User: The target is the addiction module toxin RelE from Verrucomicrobiota.

Target sequence: MPLFTELITGLVDDTAYAEFQKELLRNPKKGNVIPHSGGLRKIRMRLPGRGKSGGARVIYLHLEERVIIVFFYVYTKAKSEDLSPDQLKRLRAAAAVIKQEFKL

Starting nanobody, numbered sequentially: DVQLQESGGGLVQAGGSLRLSCAASGSLSDFNIVGWWRQAPGKEREFVARIFLGSSDRLADSVKGRFTISIDSAENTLALQMNRLKPEDTAVYYCFAGKYMLYWGQGTQVTVSS

A model of the two together, with the target as the first chain:
């Protein structure tokens, strides 16, 4: 998603982002499923110069039948531990559109 | 690392036409899906059109019969032909392409004046 691309390029360089993508592709189901999200997953991404508690959370969808990972959002834990109800509603709606339009 | 670049946006009168193009840093034949989304001011992003390569296209109901999505193999570009444009088509239009990961362009502005 364009917002995700803007956010992620502000957090890590291209090399770190590419390594994260490769690790996720090896195990697309590594992130935990977010309840009531329509299948969105949350996974921690390490940030350069931050400790374990300073990492980012990446929200993504694994379209298994298409073998595609869609990145939706990224945020740091410093501001919030969980997505707001409004953020989750918007992400769930976006995920539903992606799933519908990417079906066979 | 995939980069997508949209072009062809601009200002057009209602009833007019525009053709958007999207170039990828690699061959479009390397992707399983390509398409277009848009976001109007103060609205959520919405689907416009997509192609599954080796399969069929699909367009949003709001643009069926007015828009056509295609791949120009000779130019290696994804195109969106937009006809009979309406003021409600005013938005930033984003190209997307996917293989293993879904990638997005920076967007191109389309403004339809009444």
């Amino acid at each position: 998603m364009p917002l995700f691309t803007e956010l992620i390029t502000g957090l890590v360089d291209d090399t770190a982002y590419a390594e994260f993508q490769k690790e996720l592709l090896r195990n697309p189901k590594k992130g935990n499923v977010i309840p009531h999200s329509g299948g969105l997953r949350k996974i921690r991404m390490r940030l350069p110069g931050r400790g374990k508690s300073g990492g980012a959370r990446v929200i993504y969808l694994h379209l298994e039948e298409r073998v595609i990972i869609v990145f939706f959002y990224v945020y740091t834990k410093a501001k919030s531990e969980d997505l707001s109800p409004d953020q989750l509603k918007r992400l769930r709606a976006a995920a539903a559109v992606i799933k519908q339009e990417f079906k066979l | 690392d995939v980069q997508l670049q949209e072009s062809g946006g601009g200002l057009v009168q209602a009833g007019g036409s525009l053709r958007l193009s999207c170039a990828a840093s690699g061959s479009l034949s390397d992707f399983n899906i390509v398409g277009w989304w848009r976001q109007a001011p103060g609205k959520e992003r919405e689907f416009v059109a997509r192609i599954f390569l080796g399969s069929s296209d699909r367009l949003a109901d709001s643009v069926k019969g007015r828009f056509t999505i295609s791949i120009d193999s000779a130019e290696n570009t994804l195109a969106l032909q937009m006809n009979r444009l309406k003021p409600e088509d005013t938005a930033v239009y984003y190209c997307f392409a996917g293989k293993y990961m879904l990638y997005w362009g920076q967007g191109t502005q389309v403004t339809v004046s009444s």

Advisor: All structures and binding effects discussed here are predictions from a model, not experimental findings.

User: The first candidate is M101I, in the binder's CDR3. Met101 packs against the target's Gln21, Leu25, Ile69 and Phe71. What does isoleucine do there?

Advisor: The candidate is more likely to bind than the starting design, by the model, and becomes the running best. The pose shifts, and Ile101 keeps the target's Gln21, Leu25 and Phe71 while losing Ile69. A stiffer, branched side chain may settle more easily into this mostly hydrophobic patch between helix and strand.

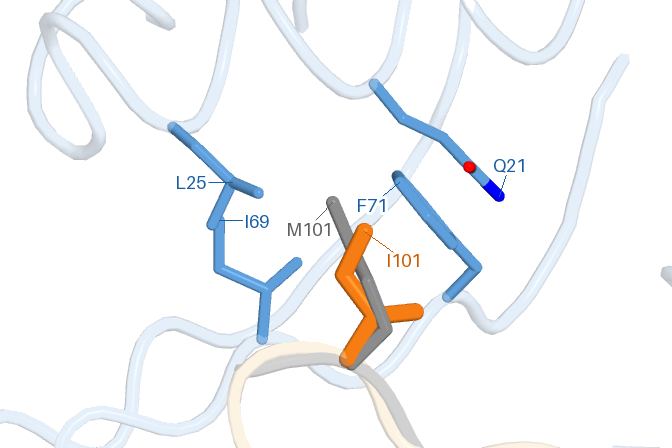
M101I beside the target's Gln21, Leu25, Ile69 and Phe71, with the old side chain gray, the new one orange and target residues blue. Dashes in these pictures mark polar contacts in a single prediction; a bond that most other predictions lack is treated as absent in the text.

User: What about F52K/F96Q/K99I/I101A? The binder's Phe52 and Phe96 both lie against target Phe102, and Phe52 also meets Arg66. Its Lys99 grazes target Val67 and Ile68, and Ile101 sits in the Leu25 patch.

Advisor: By the model, this is far less likely to bind than the running best. No reliable pose emerges. Giving up so much hydrophobic surface is a plausible cause, but the mutations cannot be judged separately.

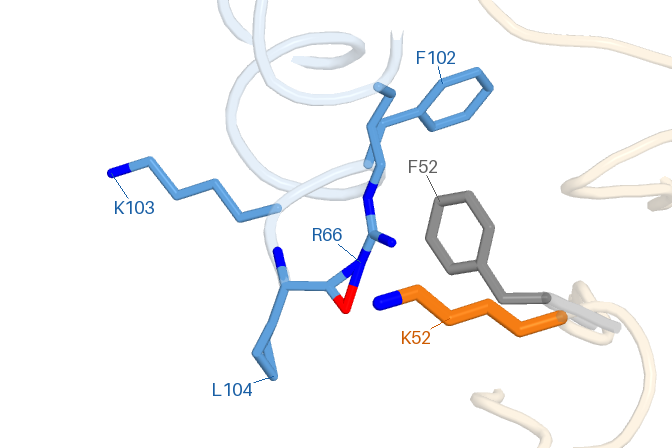
F52K, overlaid on the earlier pose, with target Arg66, Phe102, Lys103 and Leu104.

User: Take R50T/F52G/R58Y/L102N. In CDR2, Arg50 hydrogen-bonds to the backbone of target Glu101, Arg58 forms a salt bridge with it, and Phe52 rests on Arg66 and Phe102. The binder's Leu102 pairs its backbone with target Ile69 and packs against Val70 and Phe102.

Advisor: The model makes it much less likely to bind, and the nanobody sits differently. Thr50 and Gly52 find no lasting contact, and Tyr58 only brushes target Lys22. Asn102 keeps the backbone pairing and adds hydrogen bonds to the backbone of target Val67 and Ile69. These probably cannot replace the lost packing and the hold on target Glu101.

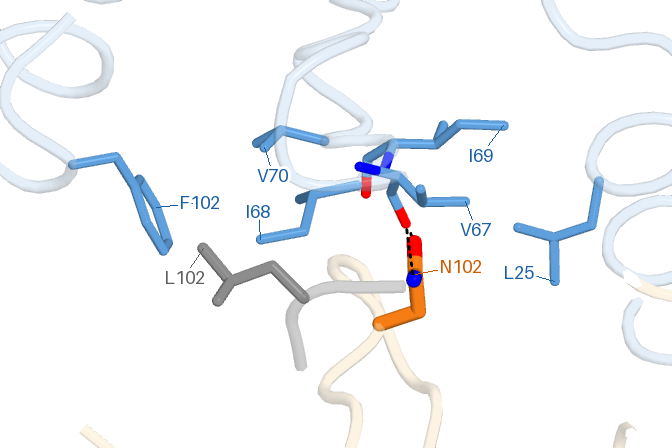
L102N with target Leu25, Val67, Ile68, Ile69, Val70 and Phe102.

User: And F52A alone, removing the ring that lies against target Arg66 and Phe102?

Advisor: That candidate is far more likely to bind, by the model, and is the new running best. Ala52 hardly reaches Arg66, but other binder residues engage. Asn32 hydrogen-bonds to target Arg66 and packs against Ile68, and the backbone of Leu53 also bonds to Arg66. The binder's Asp1 no longer sits near the like-charged target Asp14. In this setting, removing the ring seems to let CDR1 and CDR2 fit better around Arg66.

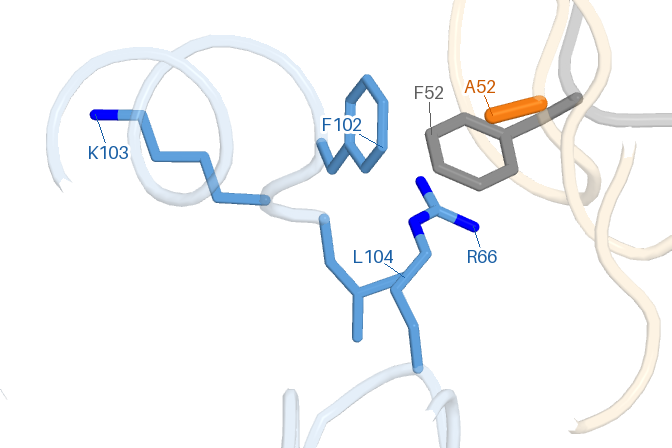
F52A with target Arg66, Phe102, Lys103 and Leu104.

User: How does Y103Q fare? The binder's Tyr103 makes only glancing contact with target Gln21.

Advisor: It is less likely to bind, by the model, so the M101I/F52A design stays. Gln103 touches Gln21 just as lightly, and the contacts do not explain the difference.

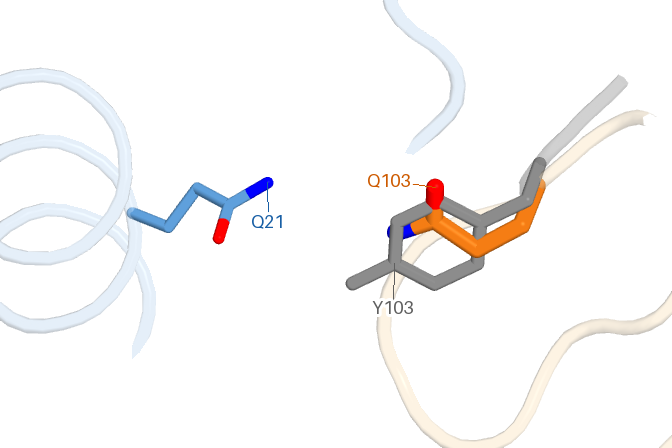
Y103Q with target Gln21.

User: Consider N32R/A52Y/F96Q/Y100I. The binder's Asn32 bonds to the side chain and backbone of target Arg66 and packs against it and Ile68, while Ala52 grazes Arg66. Phe96 lies on target Phe102, and Tyr100 meets Leu25 and pairs its backbone with Ile69.

Advisor: The model finds this more likely to bind, making it the running best. In a shifted pose, Arg32 bonds to the backbone of target Arg66 and Val67. Ile100 keeps the pairing and packs against target Leu25, Val67, Ile68 and Ile69. Tyr52 brushes target Phe102, as does Gln96, which also skims Ile98.

Elsewhere, binder Trp37 gains target Glu101, and binder Arg50 moves away from the like-charged Arg66. Binder Asp1 meets Tyr17 but returns near Asp14, while binder Glu44 loses a salt bridge to Arg90 and binder Arg45 leaves Met1. A closer fit along the target strand may explain the gain, though no single mutation can take the credit. A ring at 52 is evidently tolerated here.

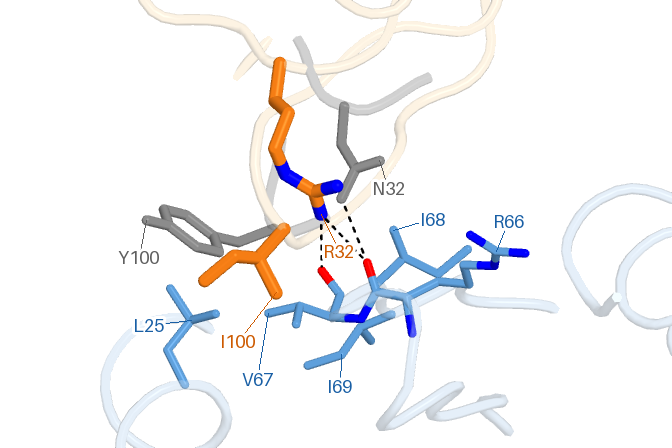
Y100I and N32R with target Leu25, Arg66, Val67, Ile68 and Ile69.

User: What happens with L102E? The binder's Leu102 now packs against target Ile68, Val70 and Phe102, its backbone still paired with Ile69.

Advisor: Binding becomes far less likely, by the model, and no dependable pose is found. Burying a carboxylate among these hydrophobic side chains would probably cost it its water without offering a compensating partner.

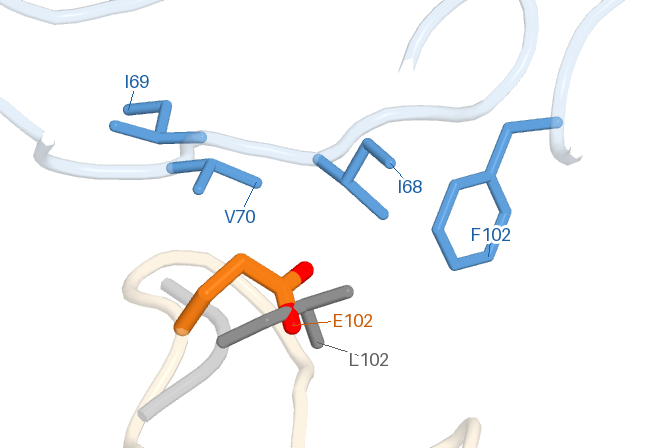
L102E, overlaid on the earlier pose, with target Ile68, Ile69, Val70 and Phe102.

User: Next is R32D/I33M/I101F/L102V. The binder's Arg32 bonds to the backbone of target Arg66 and Val67, and Ile33 skims Ile68 and Phe102. Its Ile101 packs against target Gln21, Leu25, Ile69 and Phe71, and Leu102 against Ile68, Val70 and Phe102.

Advisor: This one is much less likely to bind, and the model cannot place it with confidence. Aspartate cannot donate hydrogen bonds to backbone carbonyls as arginine can. Phenylalanine may also crowd its site, and valine may fall short, but none of these is isolated.

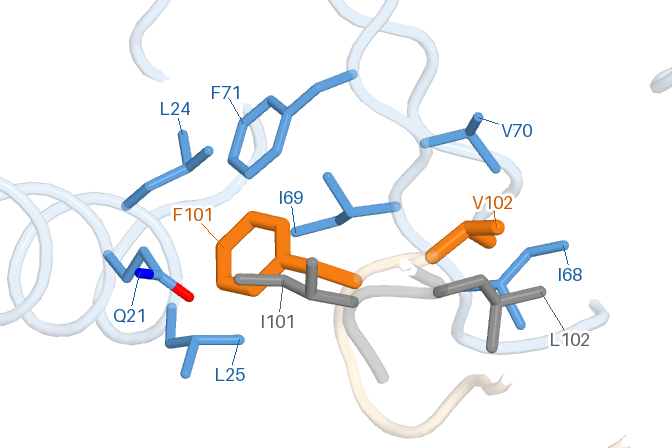
L102V and I101F, overlaid on the earlier pose, with target Gln21, Leu24, Leu25, Ile68, Ile69, Val70 and Phe71.

User: R32D/I33M/I100M/I101F repeats three of those mutations, but keeps Leu102 and replaces the binder's Ile100, which lies on target Leu25 and Val67 through Ile69. How does it compare?

Advisor: Against the running best, it too is far less likely to bind, by the model, with no settled pose. Keeping Leu102 is not enough. The shared mutations are suspects, although a flexible Met100 could add a cost of its own.

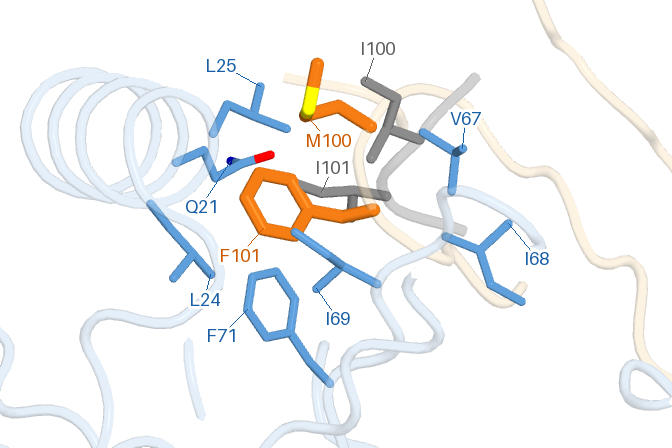
I100M and I101F, overlaid on the earlier pose, with target Gln21, Leu24, Leu25, Val67, Ile68, Ile69 and Phe71.

User: What of R50K/R58P/K99R/Y103G? Both binder arginines now form salt bridges with target Glu101, and Arg50 also packs against it and Phe102. The binder's Lys99 grazes target Val67, and Tyr103 now packs and hydrogen-bonds with Gln21.

Advisor: The model rates it far less likely to bind and offers no trustworthy pose. Lysine keeps the charge at 50, but proline removes it at 58, and glycine leaves no side chain to meet target Gln21. Those losses, or a disturbed backbone, could be responsible.

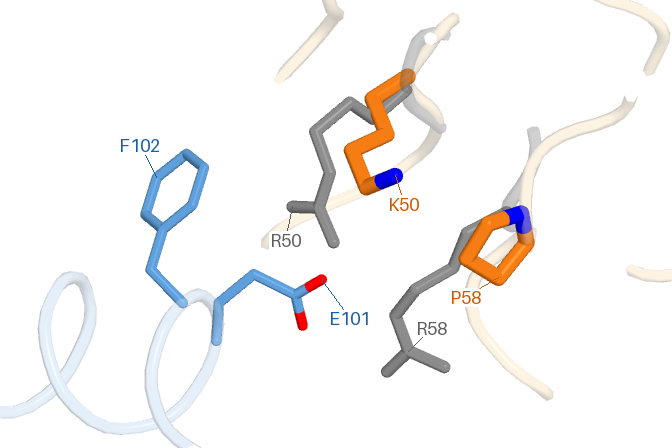
R50K and R58P, overlaid on the earlier pose, with target Glu101 and Phe102.

User: And I101A by itself, trimming the binder side chain that meets target Gln21, Leu25, Ile69 and Phe71?

Advisor: That one mutation leaves the nanobody much less likely to bind, by the model, and without a convincing pose. A methyl group is presumably too small to fill the patch that methionine and isoleucine can occupy.

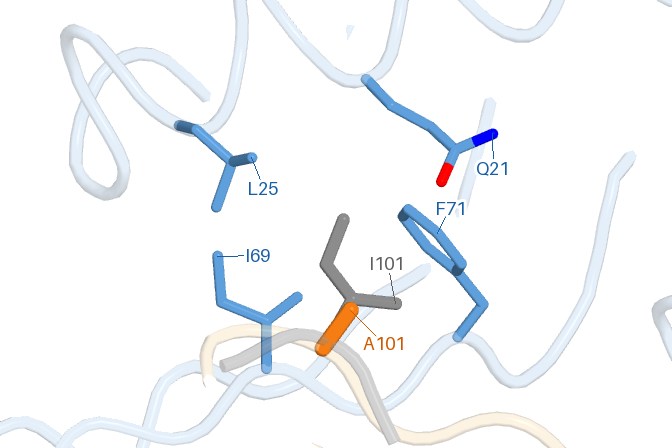
I101A, overlaid on the earlier pose, with target Gln21, Leu25, Ile69 and Phe71.

User: Take R32D/Y52L/I101F/L102V. The binder's Tyr52 only brushes target Phe102, Arg32 holds the backbone of Arg66 and Val67, and Ile101 and Leu102 pack on either side of the strand around Ile69.

Advisor: By the model, it is far less likely to bind, and its placement is uncertain. R32D and I101F again appear together, so their effects remain entangled, and little can be said about Leu52.

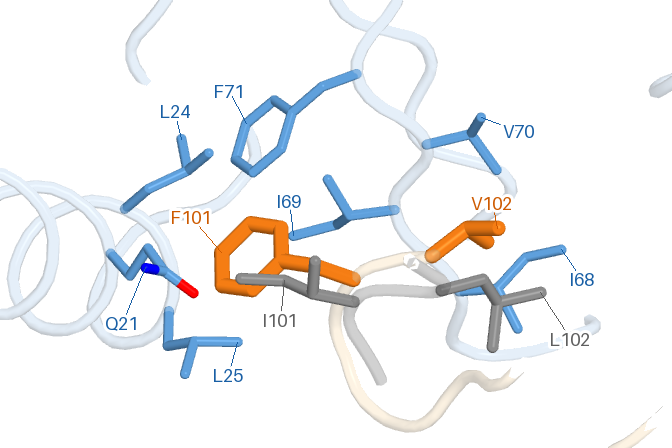
I101F and L102V, overlaid on the earlier pose, with target Gln21, Leu24, Leu25, Ile68, Ile69, Val70 and Phe71.

User: What does I100L do? The binder's Ile100 packs against target Leu25, Val67, Ile68 and Ile69 and pairs its backbone with Ile69.

Advisor: It makes the nanobody less likely to bind, by the model. Leu100 retains the pairing and the contacts with target Leu25 and Val67, but no longer packs against Ile68 or Ile69. The two side chains are the same size, so shape probably matters: isoleucine branches next to the backbone, which suits an extended strand.

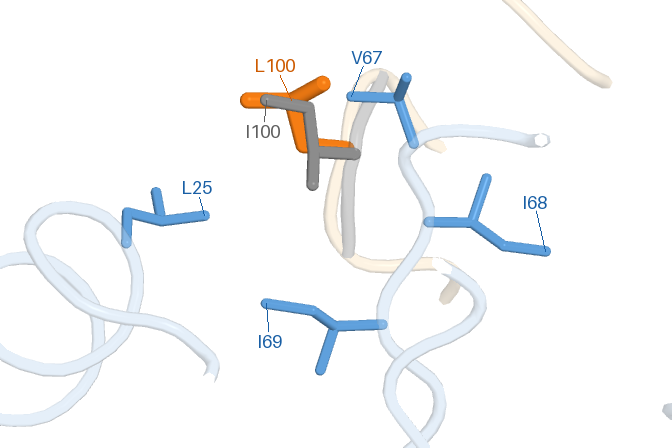
I100L with target Leu25, Val67, Ile68 and Ile69.

User: How about R32Q, at the CDR1 residue that bonds to the backbone of target Arg66 and Val67?

Advisor: The model judges this candidate far less likely to bind. Gln32 only skims target Arg66, Val67 and Ile68, and the hydrogen bonds are gone. Although asparagine bonded here in an earlier pose, the present one seems to need arginine's reach and spread of donors.

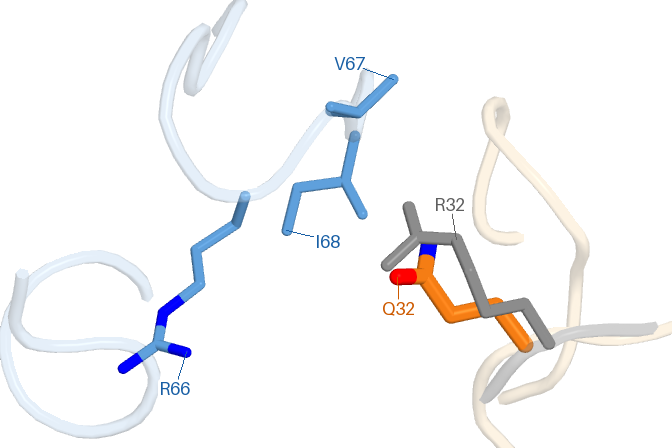
R32Q with target Arg66, Val67 and Ile68.

User: And R50H? The binder's Arg50 forms a salt bridge with target Glu101 and lies against it and Phe102.

Advisor: Much less likely to bind is the model's verdict, with no clear pose. Histidine is shorter and mostly uncharged at neutral pH, so it probably cannot sustain the salt bridge.

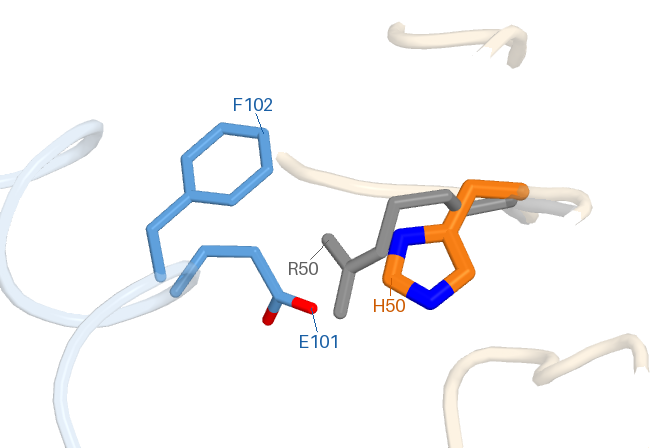
R50H, overlaid on the earlier pose, with target Glu101 and Phe102.

User: I101T keeps a branched side chain where the binder meets target Gln21, Leu25, Ile69 and Phe71. What follows?

Advisor: The candidate is far less likely to bind, by the model, and has no reliable pose. Threonine is smaller and brings a hydroxyl to a largely oily patch. Together with alanine, it suggests that this position needs hydrophobic bulk, which branching alone does not supply.

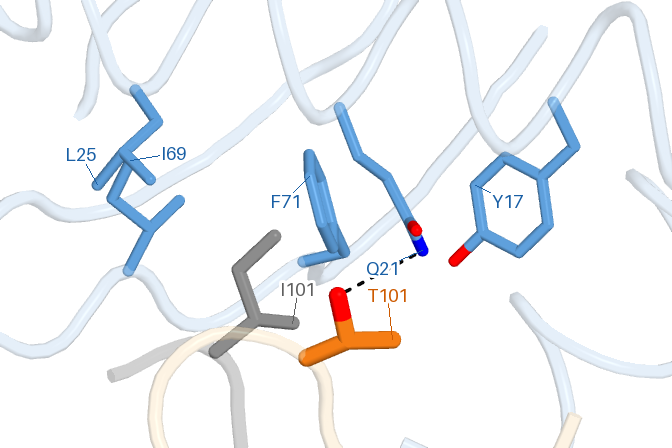
I101T with target Tyr17, Gln21, Leu25, Ile69 and Phe71.

User: Consider R32K/I33L/L102T/Y103R. The binder's Arg32 bonds to the backbone of target Arg66 and Val67, Ile33 skims Ile68 and Phe102, Leu102 packs against those two and Val70, and Tyr103 bonds to Gln21.

Advisor: Here the model finds binding far less likely and settles on no pose. Lysine may not reproduce arginine's hydrogen bonds, and threonine puts a polar group in a hydrophobic site, but the blame cannot be divided.

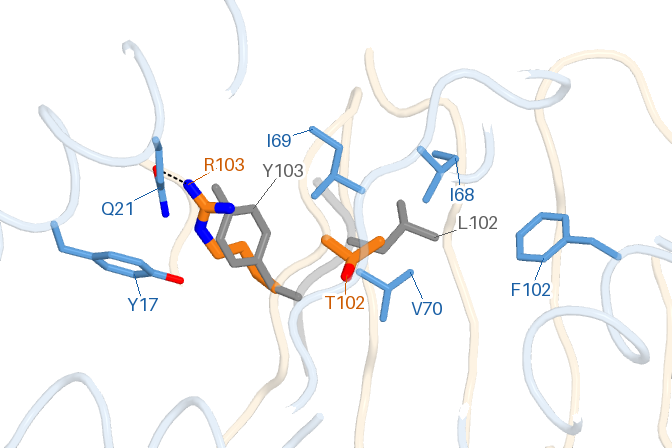
L102T and Y103R with target Tyr17, Gln21, Ile68, Ile69, Val70 and Phe102.

User: What about R50E, reversing the charge of the binder residue that lies against target Glu101 and Phe102?

Advisor: It is much less likely to bind, by the model, and no credible pose appears. A glutamate facing target Glu101 would be expected to turn attraction into repulsion.

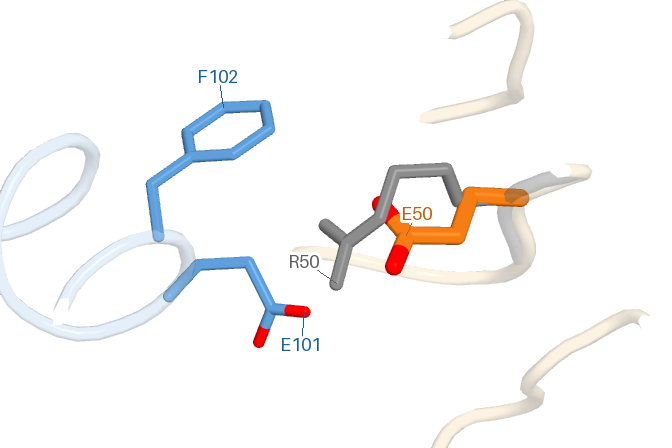
R50E, overlaid on the earlier pose, with target Glu101 and Phe102.

User: Which design comes out best overall?

Advisor: The one carrying N32R/F52Y/F96Q/Y100I/M101I relative to the start. By the model, it is far more likely to bind than the starting nanobody, and its interface is predicted with confidence.

Its sequence is: DVQLQESGGGLVQAGGSLRLSCAASGSLSDFRIVGWWRQAPGKEREFVARIYLGSSDRLADSVKGRFTISIDSAENTLALQMNRLKPEDTAVYYCQAGKIILYWGQGTQVTVSS

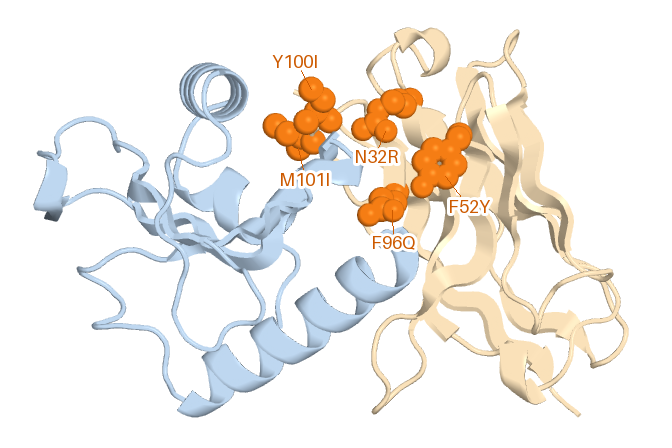
The whole final complex, with the target pale blue, the binder pale orange and side chains that differ from the start as orange spheres.

User: What does this target want from a binder?

Advisor: The predictions favor a CDR3 that pairs its backbone with target Ile69 and packs hydrophobic side chains around it. That means isoleucine at binder position 100 against Leu25 and the strand, isoleucine at 101 toward Leu25 and Phe71, and leucine at 102 against Ile68, Val70 and Phe102. Tyrosine at 103 suits target Gln21.

They also favor arginine at binder position 32 for the backbone of target Arg66 and Val67, and at 50 for target Glu101. Binder Arg58 shares that glutamate, though it is never changed alone. The framework's Trp37, Phe47 and Trp104, never varied, cover the target helix from Val97 to Glu101. Position 52 appears to depend on its surroundings, with alanine and tyrosine each serving in a different design.

The predictions argue against small or polar side chains at binder position 101, a negative charge at 102, leucine in place of Ile100, glutamine at 32 or 103, and loss or reversal of the positive charge at 50.